Designing an antibody Fv against a Halobacteriales antibiotic biosynthesis monooxygenase

The target, an antibiotic biosynthesis monooxygenase from Halobacteriales: MLVVANHLPVAPEHEADFVELFEERVAQLGGRSGLEKVEILRQREGNQFVVQAYWESRDAFEQWRDSDDFVAAHADLPSEMFTGQNRLEIYDLAAVFEPDA

The starting Fv: VH: QVQLPESGPRLVKPSETLSLTCSVSGESISISRAYLTWIRQHPGKGLEWIGNIYREKFKSYSPSLKTRLTISIDTSKNQFYLRLNSATAADTAVYYCARGIWYIRGGSTYLDGMDVWGQGTTVTVSS VL: DIVMTQSPLSLPVTPGEPASISCRSSQSLLNQFGITKLDWYLQKPGQSPQLLIYLDSYRYSGVPDRFSGSGSGTYFTLKISRVEAEDVGVYYCMQGLKPPYTFGQGTKVEIK

Predicted structure:
């Protein structure tokens, strides 16, 4: 399991717009092979969002990253929505612990 | 198949308002999620971006025109508008409406550029 | 504002020969996701501009494969592998990264 976390500084006046636009893009990924889950995280104090995607494998993520669908999802985002450079971090999922219900 | 004819007065007096309409045919503005853009070209000069609107809510205006400029949309008429107040001779130009499709679900390829342009309309600001 | 500077401004060409137009931006045209926001347009005499290349290197539908775009960061090139008579007109690069979106000054291509 590969976890890809994209850290995005979003202008405060555009936070609702950011969630709307990224939800639309995530919906367009629906049914894509190897994508398990996507989370959009908003920093409680600050202006950071994290778009965190869970991929079955590195190959599945790279196939999407190199696709025209990736370009389509990322080219049309208004630049004024962001206050700075993104930061991409990639992890291997090391462990999952499910609390006893 | 998509067309963007521009219309409006060809002659505008100084201090009056320059008003143009872009009539979109062959697609719905509210469904296509396109950037709708006004571009102008002064006599013998290059292209100048004036302003655009994306997803009916993200508006951007050229800073040099911002205080005089309004861009708006009427989705029920499938029309896109330019209003430029307090016209001067410096506003004399050919005005183009253009659109770009970034992504359309259901078979359209991704596109960032302005792929459809109107024929242009010449506006002269003169006393 | 991002300034776009084209070279040359006038390009006389012989049909069948290659041609190259350069465009330089005053700052990087990469967006937050590594996408290059640079397009190329052709305005043929008496016509509206038409899209040739988008996002640096993607050829628009119906544009002949003799046209190609390439570049990195702040320097971009449009190439025509074999110029044809129908390729005459004014070529513009445009940045789509930040408002105000800006064009280069234009390169007039004409047959010698």
């Amino acid at each position: 399991m590969l976890v890809v976390a994209n850290h995005l500084p979003v202008a405060p006046e555009h936070e609702a717009d950011f969630v709307e636009l990224f939800e639309e893009r995530v919906a367009q990924l629906g049914g894509r092979s190897g994508l398990e889950k996507v989370e959009i995280l908003r920093q409680r104090e600050g202006n950071q969002f994290v778009v965190q995607a869970y991929w079955e494998s590195r190959d599945a993520f790279e196939q999407w990253r190199d696709s025209d669908d990736f370009v389509a999802a990322h080219a049309d985002l208004p630049s004024e929505m962001f206050t700075g450079q993104n930061r991409l971090e990639i992890y291997d999922l090391a462990a999952v612990f499910e609390p006893d219900a | 198949q998509v067309q963007l004819p521009e219309s409006g007065p060809r002659l505008v007096k100084p201090s009056e308002t320059l008003s143009l309409t872009c009539s979109v045919s062959g697609e719905s503005i509210s469904i296509s999620r396109a950037y709708l853009t006004w571009i102008r070209q002064h006599p013998g000069k290059g292209l100048e971006w004036i302003g655009n609107i994306y997803r009916e809510k993200f508006k951007s205006y050229s800073p040099s025109l911002k205080t005089r400029l309004t861009i708006s949309i009427d989705t029920s008429k499938n029309q896109f508008y330019l209003r430029l107040n307090s016209a001067t001779a410096a506003d004399t130009a050919v005005y183009y409406c253009a659109r770009g499709i970034w992504y359309i679900r259901g078979g359209s390829t991704y596109l960032d550029g302005m792929d459809v342009w109107g024929q242009g309309t010449t506006v002269t600001v003169s006393s | 504002d991002i300034v776009m500077t084209q070279s040359p401004l006038s390009l006389p060409v012989t049909p069948g020969e290659p041609a190259s137009i350069s465009c330089r931006s005053s700052q990087s045209l990469l967006n937050q996701f590594g996408i290059t926001k640079l397009d190329w347009y052709l305005q043929k005499p008496g016509q509206s501009p038409q899209l040739l290349i988008y996002l640096d290197s993607y050829r628009y539908s119906g544009v002949p494969d003799r046209f190609s775009g390439s570049g990195s960061g702040t320097y971009f090139t449009l190439k025509i592998s074999r110029v044809e008579a129908e390729d005459v007109g004014v070529y513009y690069c445009m940045q789509g990264l930040k408002p105000p979106y800006t064009f280069g000054q234009g390169t007039k291509v004409e047959i010698k």

Binder residues carry H: (heavy) or L: (light), and target residues have no prefix. Numbering runs sequentially along each chain and follows no antibody scheme.

The site includes an acidic helix bearing Asp17, Glu20 and Glu24, a second helix from Asp68 to His74, and the stretch from Ala75 to Asn86. All structures and binding outcomes here are computed rather than measured. Each variant is made from, and compared with, the best design so far, called the parent.

1. Is the L:K37R variant predicted to be a stronger binder? No, a weaker one, so the starting design remains the parent. L:Lys37, in CDR-L1, hydrogen-bonds to the Ala75 backbone. With arginine there, the Fv cannot be placed reliably. Since the charge is unchanged, the bulkier side chain may be the problem.

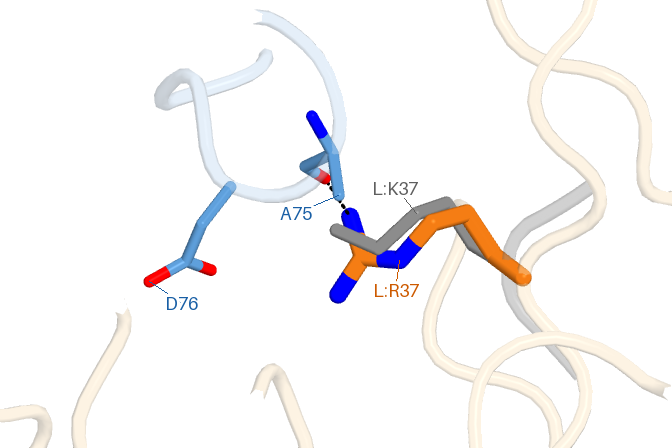
L:K37R beside Ala75 and Asp76, with the old side chain gray, the new one orange and target residues blue. Each close-up shows one of several predicted models, with close polar atoms joined by dashes; only those that persist from model to model count as bonds in the text.

2. Is H:R33F/H:Y110L/L:F33L/L:I35S an upgrade in predicted binding? No, it's a downgrade, and the parent stays. In the parent, H:Arg33 pairs with Glu24, H:Tyr110 lies on Val71 and Ala72, L:Phe33 nestles among Leu8, Phe22, His74, Leu77 and Phe82, and L:Ile35 covers Val71, His74 and Ala75. The variant has no dependable pose. Losing a charge and hydrophobic bulk could hurt, but no single replacement can be blamed.

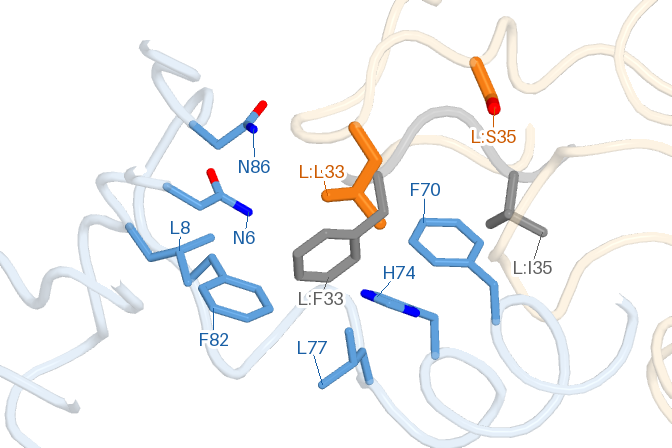
L:F33L/L:I35S near Leu8, His74, Leu77 and Phe82.

3. Would H:Y110P be expected to mature affinity? Yes, and it becomes the parent. Proline at this CDR-H3 position keeps tyrosine's contacts with Val71 and Ala72 and adds Asp68. Its compact ring may fit the helix better while stiffening the loop.

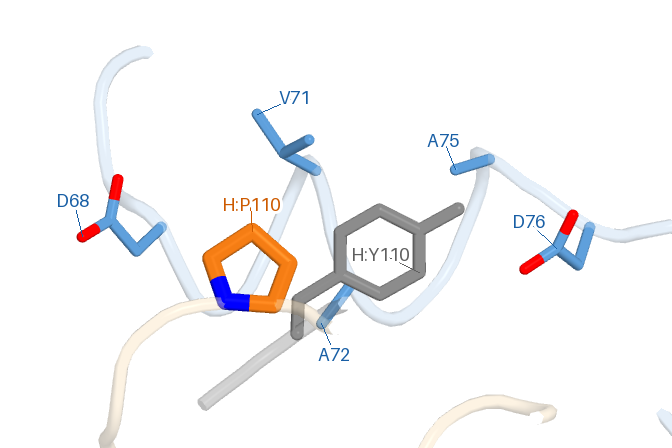
H:Y110P beside Asp68, Val71 and Ala72.

4. Say H:W102S/H:I104F goes into the binder: gain, loss or no real change in modelled binding? Gain, and both are carried forward. H:Ser102 only grazes Asp76, as tryptophan does in the parent. H:Ile104 has no consistent partner, whereas H:Phe104 rests against Gln28. The ring's reach is a plausible cause, though neither replacement is tested alone.

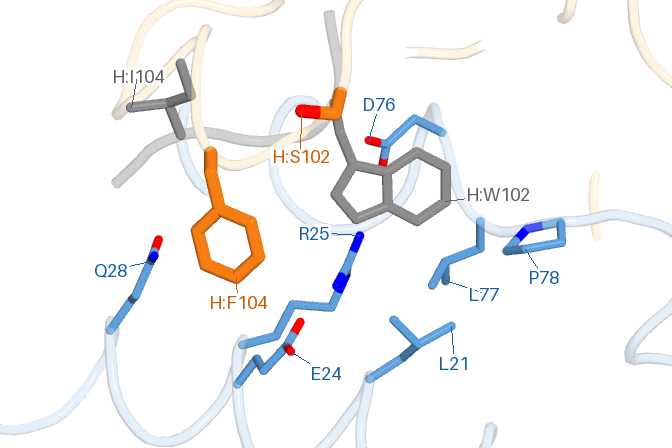
H:W102S/H:I104F with Glu24, Arg25, Gln28 and Asp76.

5. Is H:S102N predicted to strengthen or weaken binding? Neither, so serine stays. Both small polar side chains merely brush Asp76. H:Arg55 is no longer close to the like-charged Arg25, with no evident benefit.

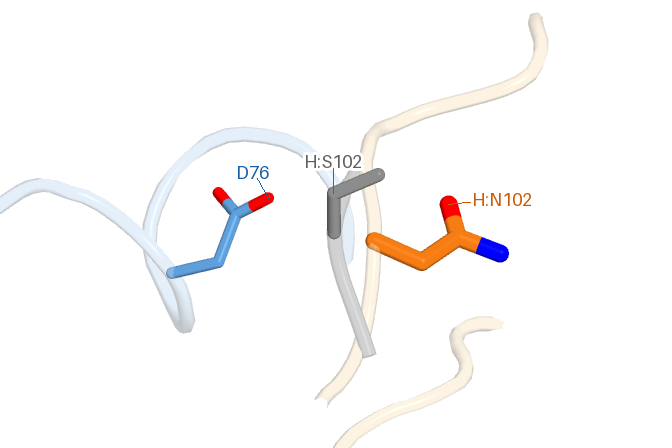
H:S102N beside Asp76.

6. Briefly: H:F58L/L:K37L and predicted binding? Greatly impairs it, and neither is kept. H:Phe58, in CDR-H2, spans His14, Asp17 and Pro78, while leucine reaches only His14. L:Leu37 touches Ala75 but cannot supply lysine's hydrogen bond. These losses apparently outweigh new hydrogen bonds from H:Ser102 to the Ala72 backbone and from the H:Gly107 backbone to Asp69.

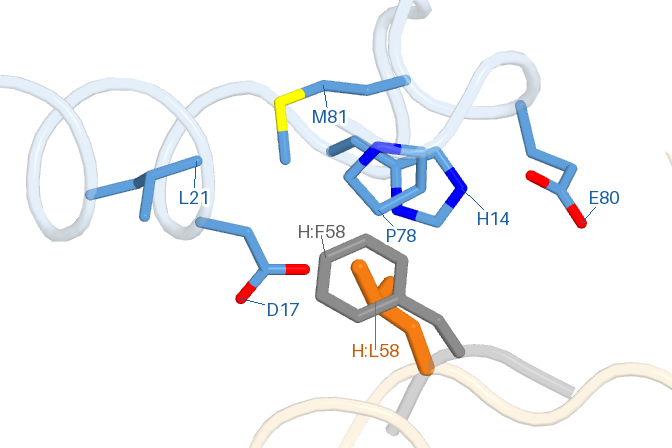
H:F58L with His14, Asp17 and Pro78.

7. Is the H:S102D/L:N31K variant modelled as a stronger binder? No, a far weaker one, and the parent stands. In the parent, H:Ser102 skims Asp76 and L:Asn31 hydrogen-bonds to the His74 backbone. No trustworthy complex emerges for the variant, so explanations are tentative: aspartate may repel Asp76, and lysine may be too long for asparagine's bond.

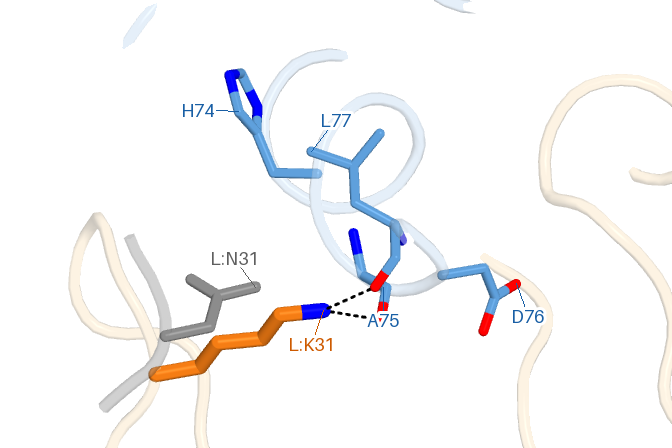
L:N31K beside His74, Ala75, Asp76 and Leu77.

8. Is H:Y54N/L:L55N an upgrade over the parent for computed binding? No, it's a steep downgrade and is dropped. H:Tyr54 in CDR-H2 leans on Pro78, and L:Leu55 in CDR-L2 on Ala75. The variant's placement is uncertain, but small, polar asparagines probably cover these nonpolar residues poorly.

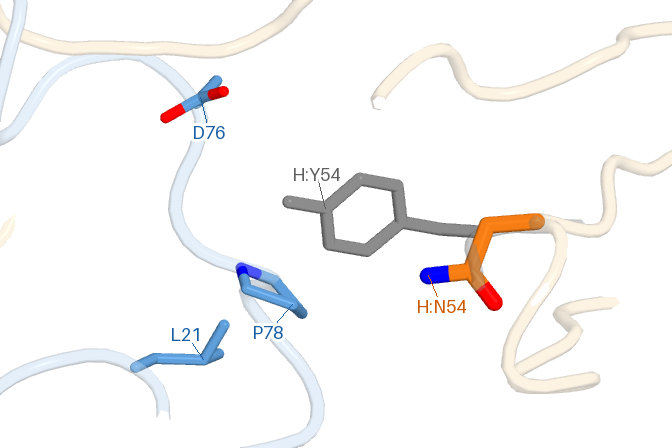
H:Y54N near Leu21, Asp76 and Pro78, with the variant laid onto the parent's pose.

9. Would H:Y54R/H:R55K/H:F58G/H:S102L count as affinity-maturing? No, predicted affinity erodes sharply, and the parent is retained. H:Arg54 trades tyrosine's Pro78 contact for a salt bridge with Asp76, but the other new residues find no stable partners. Gone are the contacts of H:Arg55 with Leu21 and Glu24, H:Phe58 with His14, Asp17 and Pro78, H:Tyr35 with Asp76, and the H:Lys57 salt bridge to Asp17. The new charge pair seems unable to repay so much.

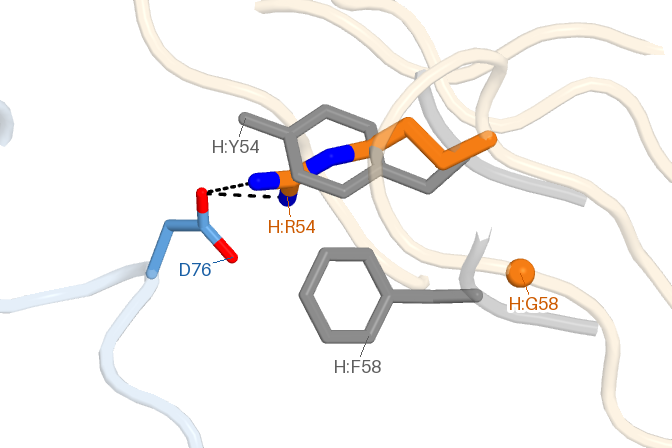
H:Y54R/H:F58G and Asp76, with the parent laid onto the variant's pose.

10. Suppose the binder carries H:K57S: gain, loss or no real change in predicted binding? Gain, making this the parent. Lysine's salt bridges with Asp17 and Glu20 give way to a serine hydrogen bond with Asp17. Neighbouring H:Phe58 picks up Met81, while packing of H:Tyr35 against Asp76 and H:Phe104 against Gln28 lapses. The contacts don't readily explain the gain; perhaps a short side chain lets CDR-H2 settle better.

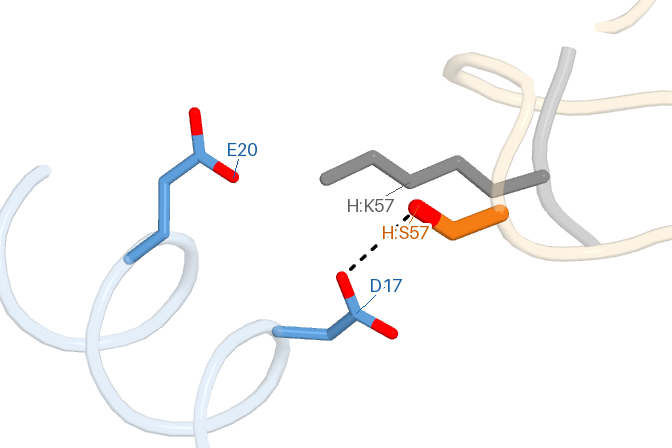
H:K57S beside Asp17 and Glu20.

11. Is H:S32K/L:Q32M predicted to strengthen or weaken binding? To strengthen it, and both are kept. Neither H:Ser32 nor H:Lys32, in CDR-H1, engages the target consistently. L:Met32 retains glutamine's contact with Phe82 and adds Asn86, while L:Pro99 meets Glu80 and H:Arg55 is no longer near Arg25. Nonpolar methionine plausibly suits Phe82, although its contribution isn't isolated.

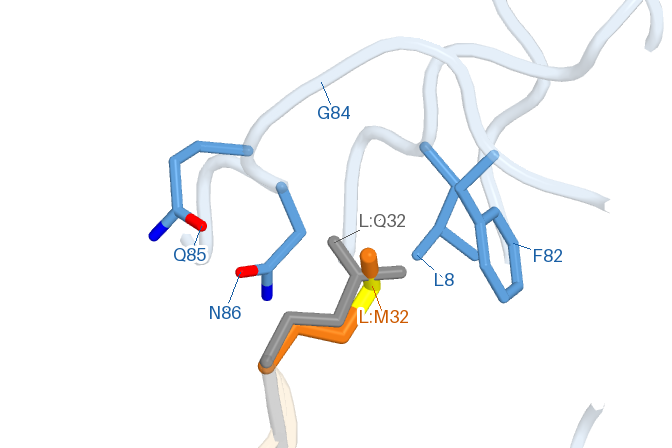
L:Q32M near Leu8, Phe82 and Asn86.

12. Briefly: H:R55N/H:F104L and modelled binding? Impairs it, so the parent stays. H:Arg55 forms salt bridges with Glu20 and Glu24 and lies against Leu21, whereas short, neutral asparagine only brushes Leu21. H:Phe104, against Glu24 in this parent, becomes a leucine that hardly reaches Gln28. Either loss could contribute.

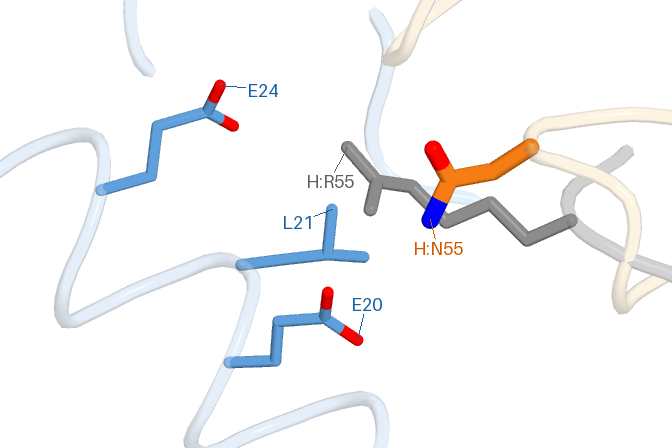
H:R55N with Glu20, Leu21 and Glu24.

13. Is the L:K37Q variant expected to be a stronger binder? No, a weaker one, and lysine stays. Glutamine preserves the hydrogen bond to the Ala75 backbone but loses the packing there, and Glu80 exchanges L:Pro99 for H:Phe58. The bond alone seems insufficient: lysine's shape, and its charge near Asp76, may both count.

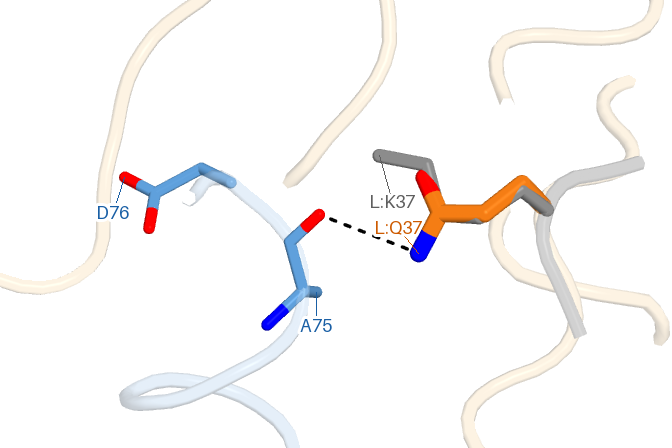
L:K37Q beside Ala75 and Asp76.

14. Is H:G106P an upgrade in predicted binding? No, it's a sideways move and isn't adopted. Proline meets Gln28 where glycine has no lasting contact, but the H:Tyr103 backbone loses a hydrogen bond to Asp76. These effects within CDR-H3 may cancel.

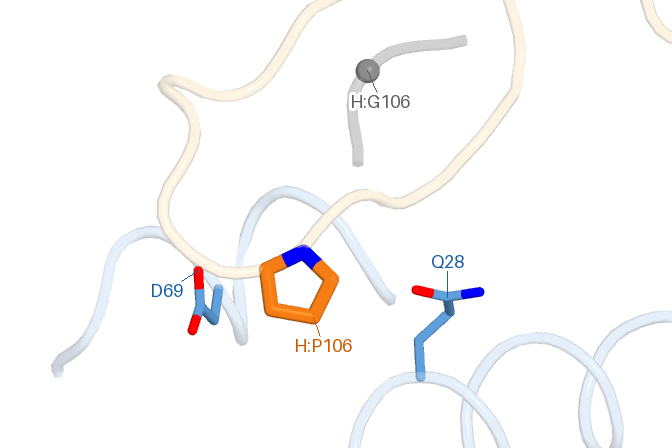
H:G106P near Gln28 and Asp69, with the parent laid onto the variant's pose.

15. Would L:K98L be considered affinity-maturing? No, computed affinity stays flat, and the parent is unchanged. Lysine and leucine alike just graze Ser79, suggesting that this CDR-L3 position is peripheral. L:Pro99 loses its Glu80 contact at no apparent cost.

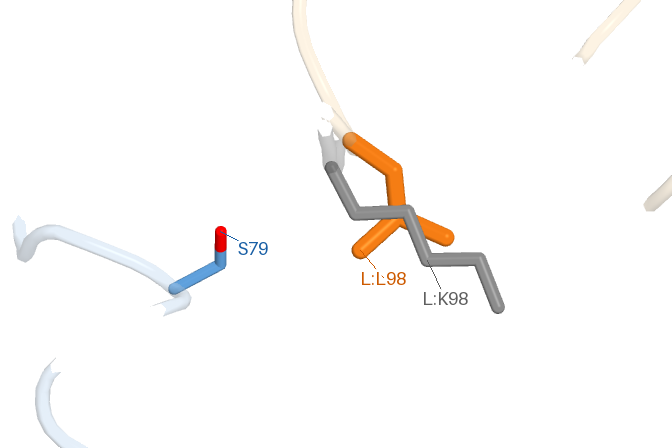
L:K98L beside Ser79.

16. Say L:I35V/L:K37Q is introduced: gain, loss or no real change in expected binding? Loss, and the pair is set aside. Valine covers Val71, His74 and Ala75 as isoleucine does. Glutamine leaves Ala75 for the Asp76 backbone, while Asp76 loses its bond to H:Tyr103 and lies near the like-charged H:Asp112. L:K37Q is the likelier cause, since it also fares worse alone.

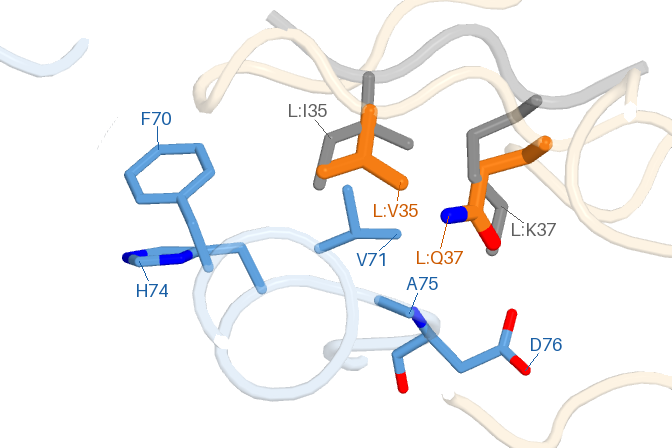
L:I35V/L:K37Q with Val71, His74, Ala75 and Asp76.

17. Is H:G107R/L:F33W predicted to strengthen or weaken binding? Neither, and the parent remains. L:Trp33 keeps Phe70, His74, Leu77 and Phe82 and swaps Leu8 for Phe22. H:Gly107 only skims Ala72, whereas the H:Arg107 backbone hydrogen-bonds to Gln28, as do H:Tyr103 and the H:Gly106 backbone. The contacts leave unclear why the extra bonds bring no gain.

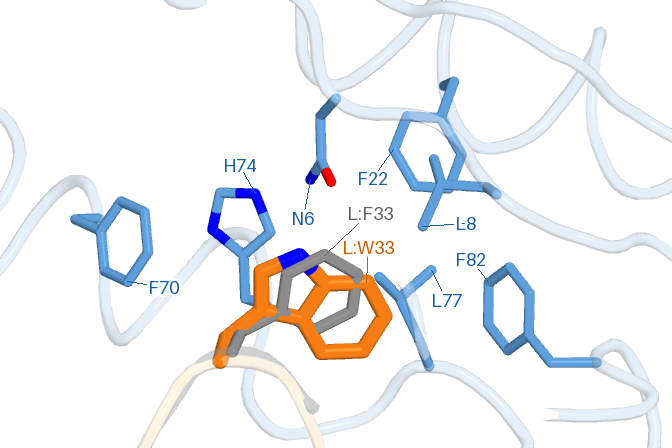
L:F33W among Leu8, Phe22, Phe70, His74, Leu77 and Phe82.

18. Briefly: H:G100K/H:D112S/L:I35V/L:K98E and predicted binding? Improves it, and all are kept. H:Lys100 forms a salt bridge with Asp76 where glycine has no regular contact, and H:Ser112 hydrogen-bonds to Asp76 in place of a potentially repelling aspartate. H:Phe104 gains Arg25, Leu29 and Ala73, though the H:Tyr103 bond to Asp76 and the L:Pro99 contact with Glu80 disappear. L:Val35 and L:Glu98 keep their predecessors' contacts. Better charge matching around Asp76 is a likely reason, but the replacements' shares can't be separated.

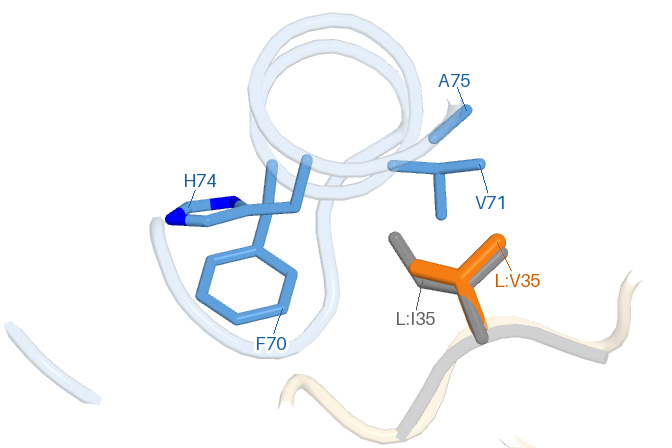
L:I35V beside Val71, His74 and Ala75.

Variant 18 is the best design overall, with far better predicted binding than the start. It carries H:S32K/H:K57S/H:G100K/H:W102S/H:I104F/H:Y110P/H:D112S and L:Q32M/L:I35V/L:K98E.

Its sequence: VH: QVQLPESGPRLVKPSETLSLTCSVSGESISIKRAYLTWIRQHPGKGLEWIGNIYRESFKSYSPSLKTRLTISIDTSKNQFYLRLNSATAADTAVYYCARKISYFRGGSTPLSGMDVWGQGTTVTVSS VL: DIVMTQSPLSLPVTPGEPASISCRSSQSLLNMFGVTKLDWYLQKPGQSPQLLIYLDSYRYSGVPDRFSGSGSGTYFTLKISRVEAEDVGVYYCMQGLEPPYTFGQGTKVEIK

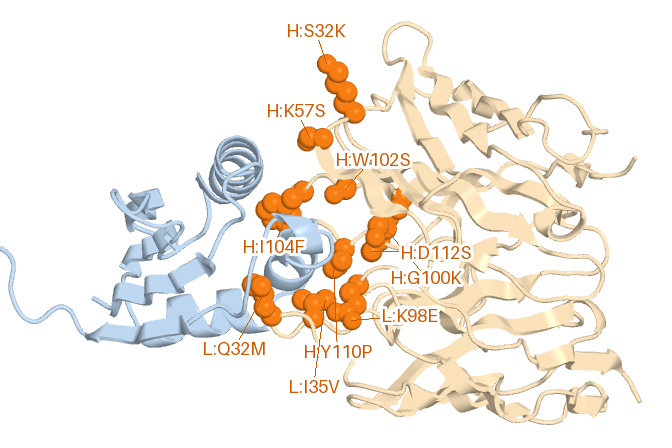
The whole final complex, with the target pale blue, the binder pale orange and side chains that differ from the start as orange spheres.

The predictions favor positive charges and hydrogen-bond donors around Asp76: H:Lys100, H:Ser112, H:Tyr35 and L:Lys37, which also bonds to the Ala75 backbone. Nearby, L:Asn31 holds the His74 backbone. Along the acidic helix they favor H:Arg55 reaching Glu20 and Glu24, but a small polar H:Ser57 at Asp17, so more salt bridges are not always better.

For packing, they favor aromatic rings at H:Tyr54 and H:Phe58 around Pro78, at H:Phe104 between the helices, and at L:Phe33 against Leu77 and Phe82, with L:Met32 alongside. Compact nonpolar side chains suit Val71, Ala72 and Ala75, as supplied by H:Pro110, L:Leu55 and L:Val35 or L:Ile35.

The clearest thing to avoid is replacing L:Lys37, where even arginine or glutamine lowers predicted binding. Less certainly, because those replacements come in groups, the predictions disfavor an acid facing Asp76, lysine in place of L:Asn31, and smaller side chains at H:Tyr54, H:Arg55, H:Phe58, H:Phe104 or L:Phe33.